The target was a DUF7674 domain-containing protein from Kribbella.

Target sequence: MITFAQLPSLLVEWFQSAEEPVRTLIRERPGEGAVLTFGIVSECFWWGIFEPALRVHDVDVIVRCLRVAERLLDEGDQVIQDALVVRVLDYLSDPSWQEVVRLYSGPKA

Starting nanobody, numbered sequentially along the chain: QVQLAETGGGLVQPGGARTLSCAASESVSSFDILGWYRQAPGKPRELVAEITGRGITTYGDSLKGRFTISRDNAANTVNLQMNNLAPEDTALYYCNAVIFGPGGTQDYWGQGTQVTVSS

In silico complex, binder last:
């Protein structure tokens, strides 16, 4: 199980471009449990990586973001899962993104 | 401008209980995370409890089992039930509300309410 304390370093490992945004957020919001987790998911992952990739149709990044989101929903703790639902899945349910998500989503076991 | 107002502080005997309440000028459902923090004199502020919009709660490590955070949408409050209070719980308790958005994270804080546990 992935804990919300592990998420900042894992995101940087999965997306090296997240290193500076993650470091900046941690510096600005030290020591916060759910607040830091939601900030990492919202500011660093969704607005920083996933949404820009969707807008420019960057297929390689979109696929990686979908794999990361699916893994976090499957293996993440409740704080991570709640952040993913509120800050990623609710946005992806928008009709403008549903066709793109259907094209690139992989099956999950 | 979002305003948060804490009530329910005061003097408490050791072993006693107290409920803190935080009233918001906007609907509590409009925030992504609501929380309680505390700061004792000469110590850093520490997390007491958080509750997400979907009802997931987290607590500071030293506080598990004695404190419960809840949200009351009808009363438009976020509450902290504190049980079995000890002198170490003496602190100024702050309500916090957080919104995440494309322009960044917005934090709102109350002025705090003092809880004093007599020795």
């Amino acid at each position: 199980m992935i804990t919300f304390a592990q998420l900042p370093s894992l995101l940087v490992e999965w997306f090296q471009s997240a290193e500076e945004p993650v470091r900046t957020l941690i510096r600005e919001r030290p020591g916060e449990g759910a607040v830091l987790t939601f900030g990492i998911v919202s500011e660093c992952f969704w607005w920083g990586i996933f949404e820009p990739a969707l807008r420019v149709h960057d297929v390689d990044v979109i696929v990686r973001c979908l794999r990361v989101a699916e893994r976090l929903l499957d293996e993440g703790d409740q704080v991570i899962q709640d952040a993913l639902v509120v800050r990623v899945l609710d946005y992806l349910s928008d009709p403008s993104w549903q066709e793109v998500v259907r094209l690139y989503s992989g099956p999950k076991a | 401008q979002v305003q948060l107002a804490e009530t329910g502080g005061g003097l408490v005997q050791p072993g006693g209980a107290r409920t803190l309440s935080c009233a918001a000028s906007e609907s509590v459902s409009s925030f992504d995370i609501l929380g309680w923090y505390r700061q004792a004199p000469g110590k850093p502020r520490e997390l007491v409890a958080e509750i997400t919009g979907r009802g997931i709660t987290t607590y500071g490590d030293s506080l598990k089992g004695r404190f419960t955070i809840s949200r009351d949408n009808a009363a438009n409050t976020v509450n902290l039930q504190m049980n079995n209070l000890a002198p170490e719980d003496t602190a100024l308790y702050y309500c916090n509300a957080v919104i995440f958005g494309p322009g960044g994270t917005q934090d709102y804080w109350g002025q705090g309410t003092q809880v004093t546990v007599s020795s």

The structures below were computed, and every statement about binding was inferred from them rather than measured.

## Design 1: T52K and I56H

Making T52K and I56H in the nanobody's CDR2 was predicted to weaken binding sharply. T52 had rested against target F38 and hydrogen-bonded to target D82, while I56 had leaned on target Q78 and D82. The variant could not be placed reliably, so its contacts were unknown. The starting nanobody remained the baseline.

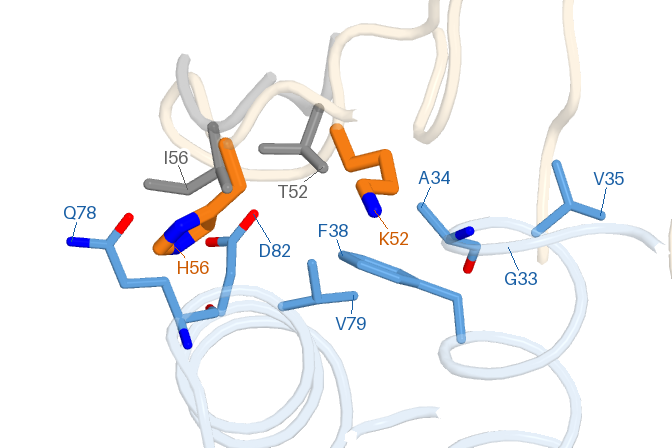
T52K and I56H laid onto the earlier pose near target F38, Q78 and D82, with old side chains gray, new ones orange and target residues blue. Throughout, dashed lines are the polar contacts of just the one model drawn; some don't hold up in repeat predictions, and the text doesn't count them.

## Design 2: T52V and G101Y

With T52V in CDR2 and G101Y in CDR3, the design scored far below the baseline. Valine matches threonine's shape but lacks the hydroxyl that bonded to target D82. Tyrosine added a large ring where glycine had only grazed target W47. No trustworthy pose emerged to show which mattered.

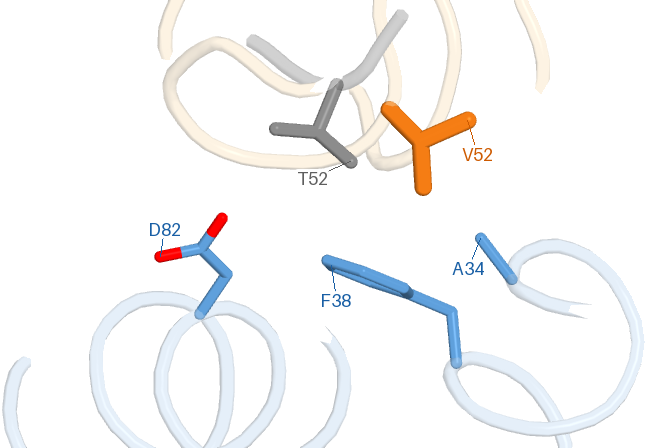
T52V with target A34, F38 and D82.

## Design 3: P102N and T105I

The modelled interface improved with P102N and T105I, both in CDR3, and this became the baseline. N102 gave up most of proline's contact with target W47. I105 lay against target E43, losing threonine's hydrogen bonds to it and its contact with target R29. These losses did not explain the gain, though isoleucine may have suited the nonpolar stem of the glutamate.

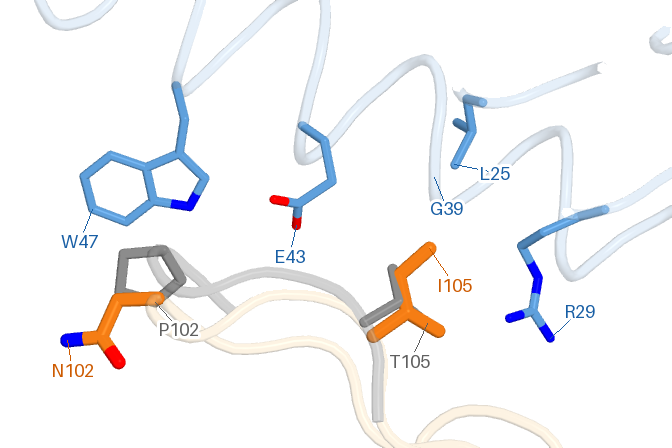
P102N and T105I with target R29, E43 and W47.

## Design 4: T58N and N102R

T58N in CDR2 and N102R in CDR3 were expected to help, and both were carried forward. Position 58 touched target F4 before and after. R102 restored contact with target W47 and formed a salt bridge to target E51, although binder E50 lost a hydrogen bond to the backbone of target V35. Arginine, long enough to lie along a ring and reach an acid, was the likelier contributor.

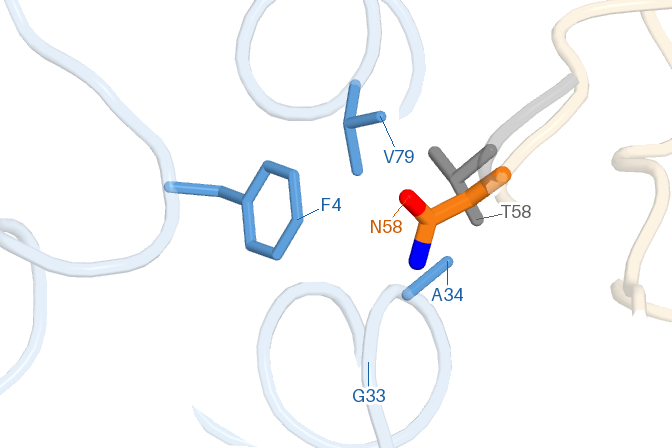
T58N with target F4, G33, A34 and V79.

## Design 5: T52M and V98L

Combining T52M with V98L in CDR3 gave a design expected to be a much weaker binder. M52 reached target A34, F38 and V79 but lost the hydrogen bond to target D82, while L98 touched target V35 as valine had. Binder I56 and N58 lost their contacts with target V79 and F4, respectively. Extra hydrophobic contact apparently could not replace a small, hydrogen-bonding residue at 52.

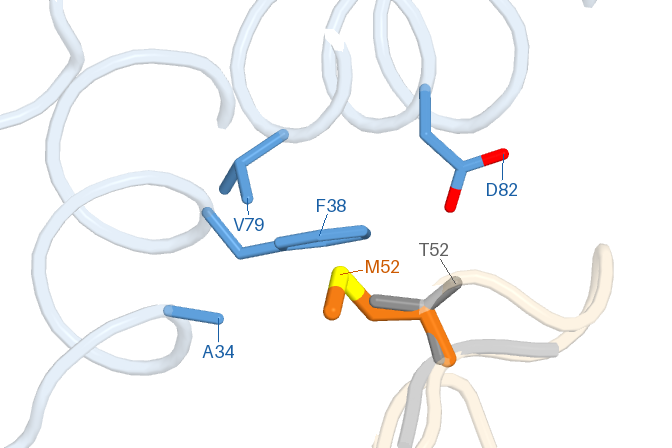
T52M with target A34, F38, V79 and D82.

## Design 6: V98M and F100W

The modelled interface deteriorated badly with V98M and F100W in CDR3. M98 still met target V35. F100 had nestled among target V35, F38, G39, S42 and R87, with a backbone hydrogen bond to R87. Tryptophan kept that bond but shifted its packing from R87 toward target L25 and E43, and binder I105 lost its hold on E43. The larger ring may have crowded the site.

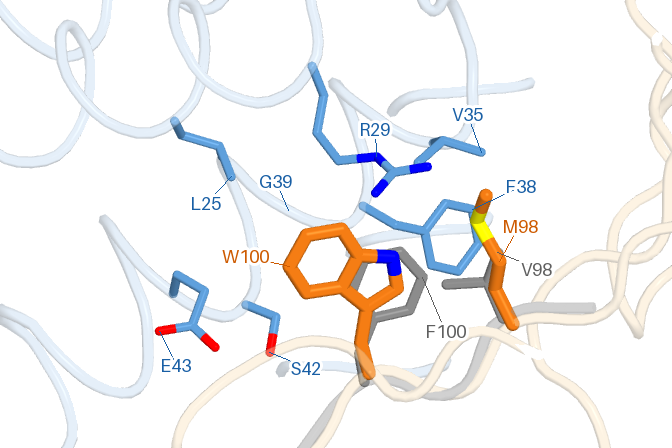
V98M and F100W with target L25, V35, F38, G39 and E43.

## Design 7: I56Y and I105L

I56Y with I105L scored below the baseline. Y56 retained target Q78 and V79 but lost D82. Where isoleucine had sat against target R29 and E43, L105 merely brushed them. Binder N58 and V98 also lost contacts, and a new backbone hydrogen bond from binder G101 to target W47 did not compensate. Either changed shape could have loosened the fit.

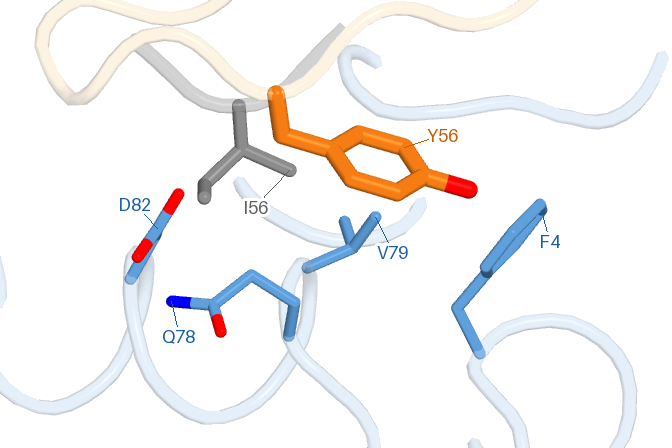
I56Y with target Q78, V79 and D82.

## Design 8: F100Y and I105D

Together, F100Y and I105D were predicted to weaken binding greatly. Y100 hydrogen-bonded to the backbone of target V35 but no longer packed against V35 or S42. D105 traded isoleucine's packing for a salt bridge with target R29. Polar groups pay a price for shedding water, and aspartate near target E43 may also have met repulsion.

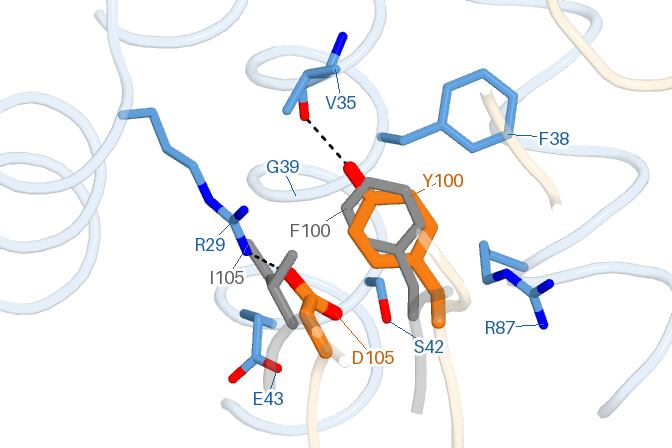
F100Y and I105D with target R29, V35, F38 and E43.

## Design 9: D32T and T52V

D32T in CDR1, paired with T52V, was expected to hurt severely. The substitutions removed the charge behind binder D32's salt bridge with target R87 and the hydroxyl that bonded to target D82. The model found no dependable pose. This echoed design 2, though T52V again had a partner that could share the blame.

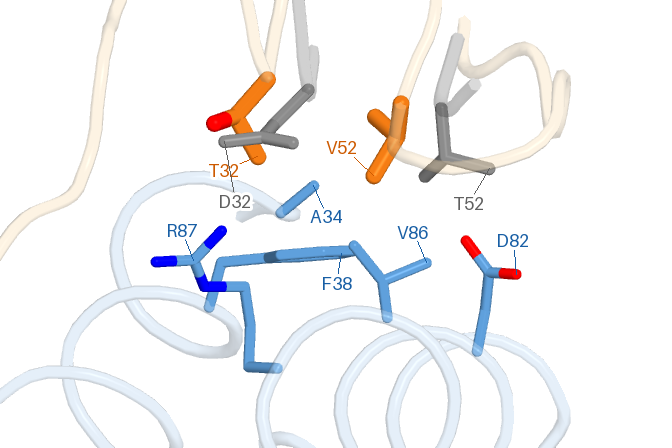
D32T and T52V with target F38, D82 and R87.

## Design 10: I33V and I56A

I33V in CDR1 and I56A were predicted to strengthen binding, giving a new baseline. V33 kept isoleucine's contacts with target A34, V35 and F38. A56 still touched target Q78 and V79, and a backbone hydrogen bond to target D82 replaced the packing there. Binder D32 gained contact with F38, and binder E50 recovered its bond to V35. Smaller side chains perhaps let the loops settle closer.

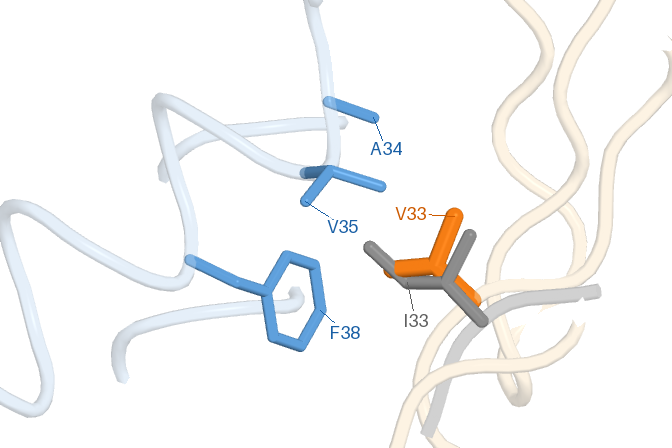
I33V with target A34, V35 and F38.

## Design 11: N58R and D107W

The design carrying N58R and, in CDR3, D107W was expected to be a weaker binder. R58 added target G33 and V79 to its contact with F4. W107 reached target V35 but gave up aspartate's salt bridge with target R29. That charge pair may have been worth more than the added packing.

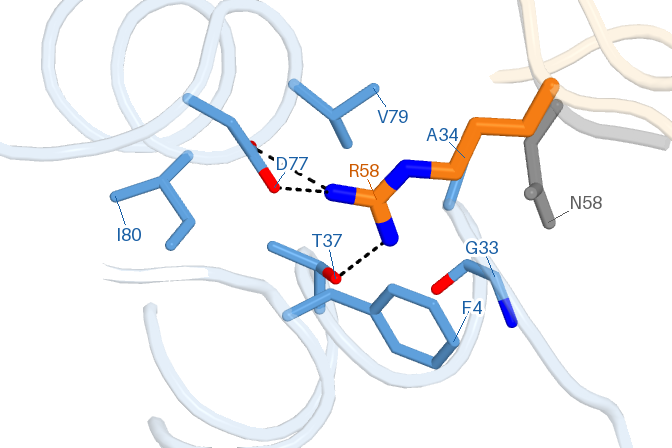
N58R with target F4, G33 and V79.

## Design 12: E50L and F100Y

E50L in CDR2 with F100Y scored far below the baseline. L50 still touched target G33 and A34, but leucine could not reproduce glutamate's hydrogen bonds to the backbone of target A34 and V35. Y100 left V35 and met target E43, which binder I105 no longer contacted. Both substitutions thus weakened the modelled grip around V35.

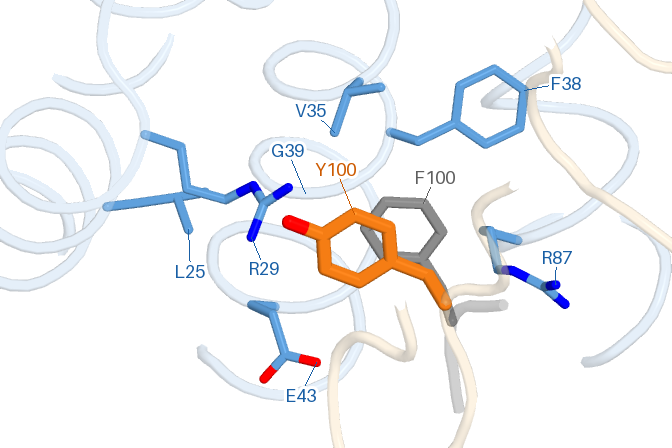
F100Y with target V35, F38, G39 and E43.

## Design 13: A56I and I105T

Restoring two starting residues through A56I and I105T made the modelled interface deteriorate markedly. I56 touched only target Q78, losing V79 and the backbone bond to D82. T105 hydrogen-bonded to target E43 instead of packing against it and R29. This supported the earlier substitutions at these positions without separating their effects.

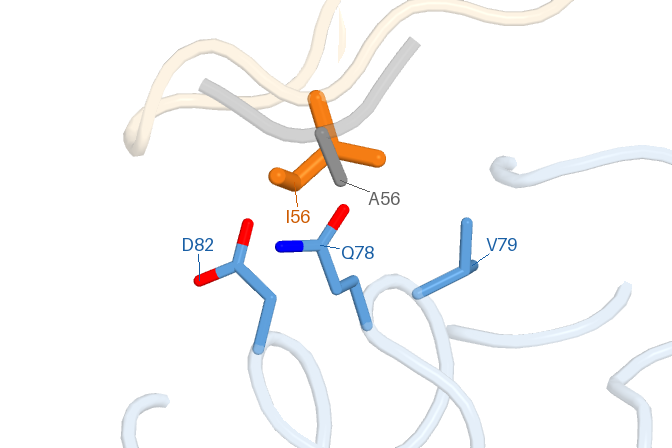
A56I with target Q78, V79 and D82.

## Design 14: D32W and F100V

A large drop in binding was predicted for D32W with F100V. W32 lay against target F38, V86 and R87 but could form no salt bridge. V100 lost phenylalanine's contacts with target V35, F38, G39 and S42 and its backbone bond to R87, probably being too short to fill the site. Binder A56 also lost its bond to target D82.

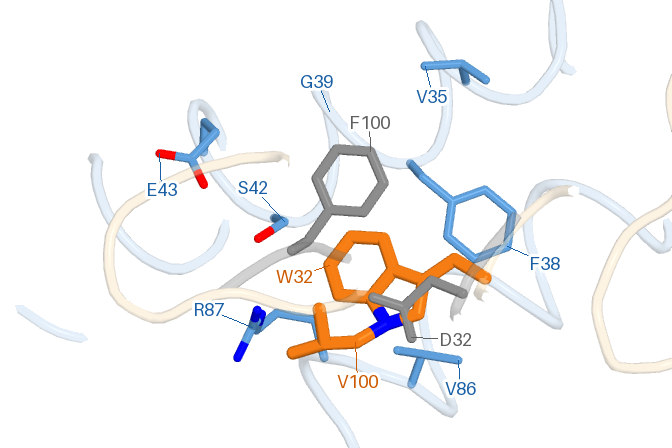
D32W and F100V with target V35, F38, V86 and R87.

## Design 15: T57A and I105F

T57A in CDR2 and I105F scored about level with the baseline, which stayed in place. T57 had hardly reached target V79, and alanine made no lasting contact. F105 kept target R29 but not E43, and binder E50 lost its bond to target V35. Position 105 seemed able to accept an aromatic ring.

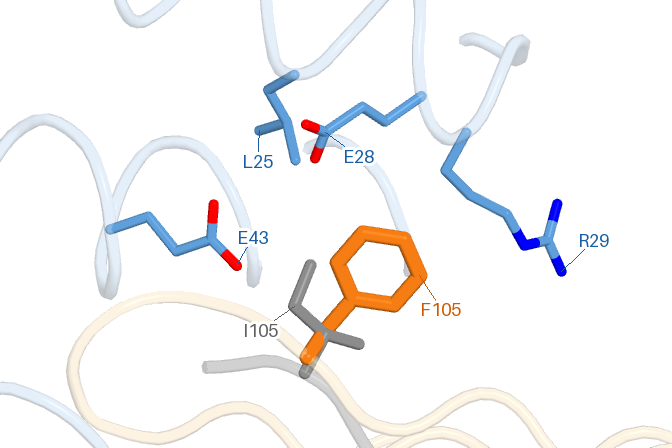
I105F with target L25, R29 and E43.

## Design 16: G55D and G101F

G55D in CDR2 and G101F left predicted binding essentially unchanged and were not kept. Like the glycines before them, D55 only skimmed target Q78 and D82, and F101 only skimmed target S42, E43 and W47. Binder G104 gained a backbone hydrogen bond to E43. Tolerance of a ring at 101 hinted that T52V was the larger problem in design 2.

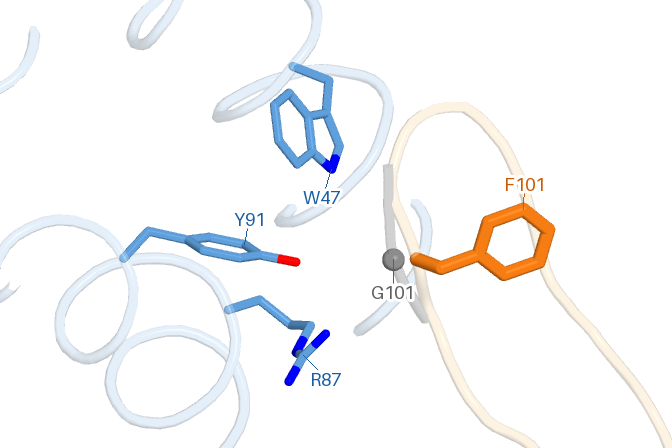
G101F with target W47, R87 and Y91.

## Design 17: G53Q and G104N

G53Q in CDR2 and G104N in CDR3 were expected to make a stronger binder and joined the baseline. Q53 reached target V86, where glycine had made no stable contact. N104 stayed only loosely near target E43, but binder G103 gained a backbone hydrogen bond to it, and binder T52 added packing against target D82. The gain could have come from Q53, from adjusted loop shapes, or both.

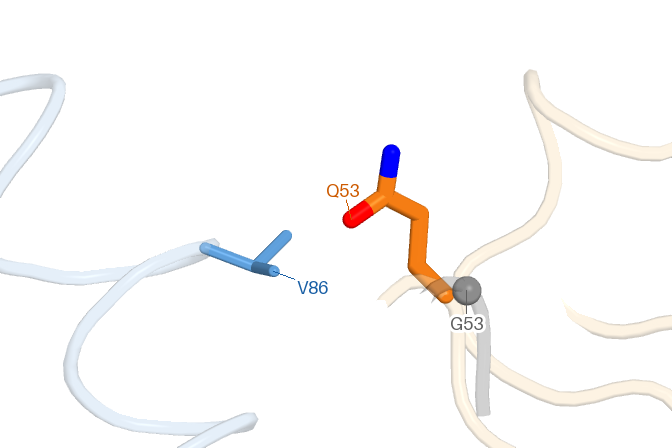
G53Q with target V86.

## Design 18: G101S and N104K

Neither gain nor loss was predicted for G101S with N104K, so the baseline stood. S101 lost glycine's faint contacts with target E43 and W47. K104 remained marginal to E43 and formed no salt bridge, suggesting that an opposite charge nearby was not enough.

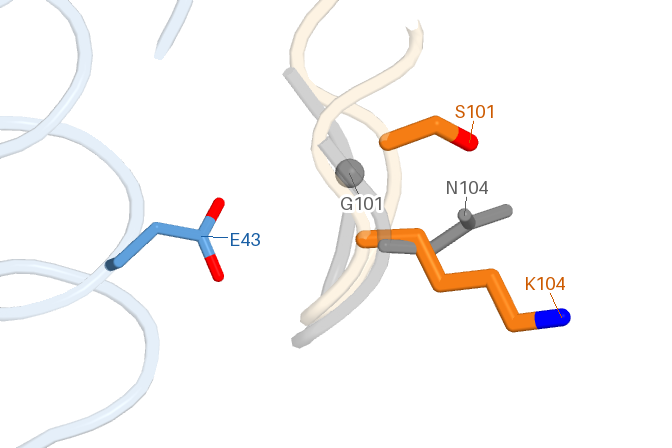
G101S and N104K with target E43.

## Design 19: A56I and R102E

A56I with R102E was expected to hurt considerably. I56 touched target Q78 and D82 but again lost V79 and the backbone bond to D82. E102 kept target W47 and removed the like-charge pairing with target R55, though it put an acid where arginine had once reached target E51. New backbone bonds from binder R54 to D82 and binder G101 to target E43 did not rescue the design.

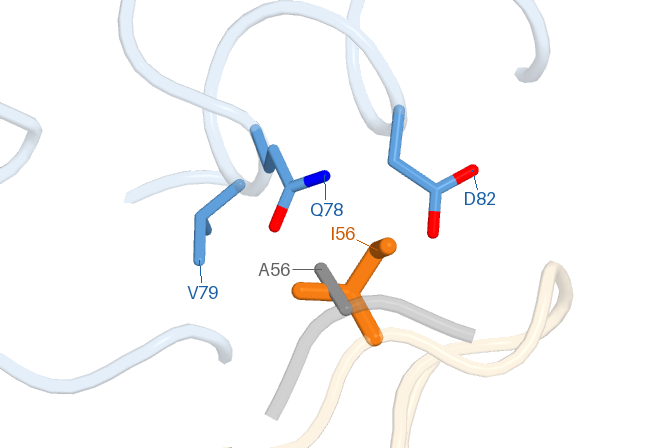
A56I with target Q78, V79 and D82.

## The final design

Design 17 was the best overall, scoring far above the start with a confidently predicted interface. It carried I33V, G53Q, I56A, T58N, P102R, G104N and T105I.

Final sequence: QVQLAETGGGLVQPGGARTLSCAASESVSSFDVLGWYRQAPGKPRELVAEITQRGATNYGDSLKGRFTISRDNAANTVNLQMNNLAPEDTALYYCNAVIFGRGNIQDYWGQGTQVTVSS

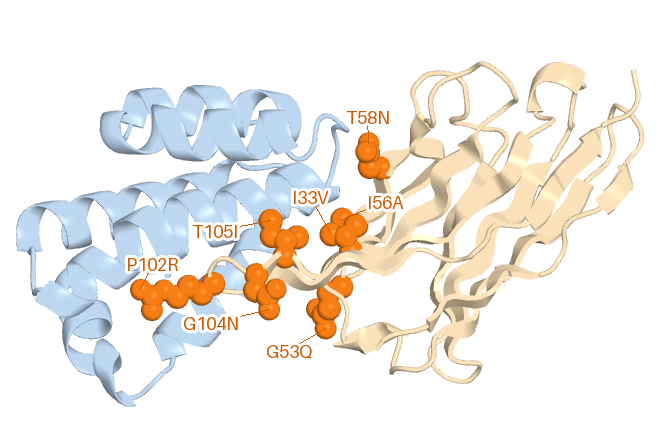
The final complex, with the target pale blue, the binder pale orange and side chains that differ from the start as orange spheres.

## What the predictions favored

Substitutions came in pairs, so preferences at single positions remained inferences. The predictions favored hydrophobic cover over target A34, V35 and F38, supplied by binder V33, V98 and F100. Phenylalanine seemed the best fit at 100, since every design with tryptophan, tyrosine or valine there scored far lower.

Around that patch they favored specific polar partners: acids at binder 32 and 107 for target R87 and R29, and glutamate at 50 for the backbone of target A34 and V35. Target D82 was held by binder T52's hydroxyl, R54's salt bridge and A56's backbone. Small residues suited 52 and 56, with the hydroxyl at 52 apparently essential.

At the edges, they favored binder Q53 against target V86, R102 against target W47, and isoleucine or possibly phenylalanine at 105, although R102's salt bridge to target E51 did not persist. Binder positions 55, 57, 101 and 104 looked fairly tolerant. The main things to avoid were replacing T52 or F100, adding bulk at 56, putting a small polar residue at 105, and trading a salt bridge or hydrogen bond for more hydrophobic contact at 32, 50 or 107.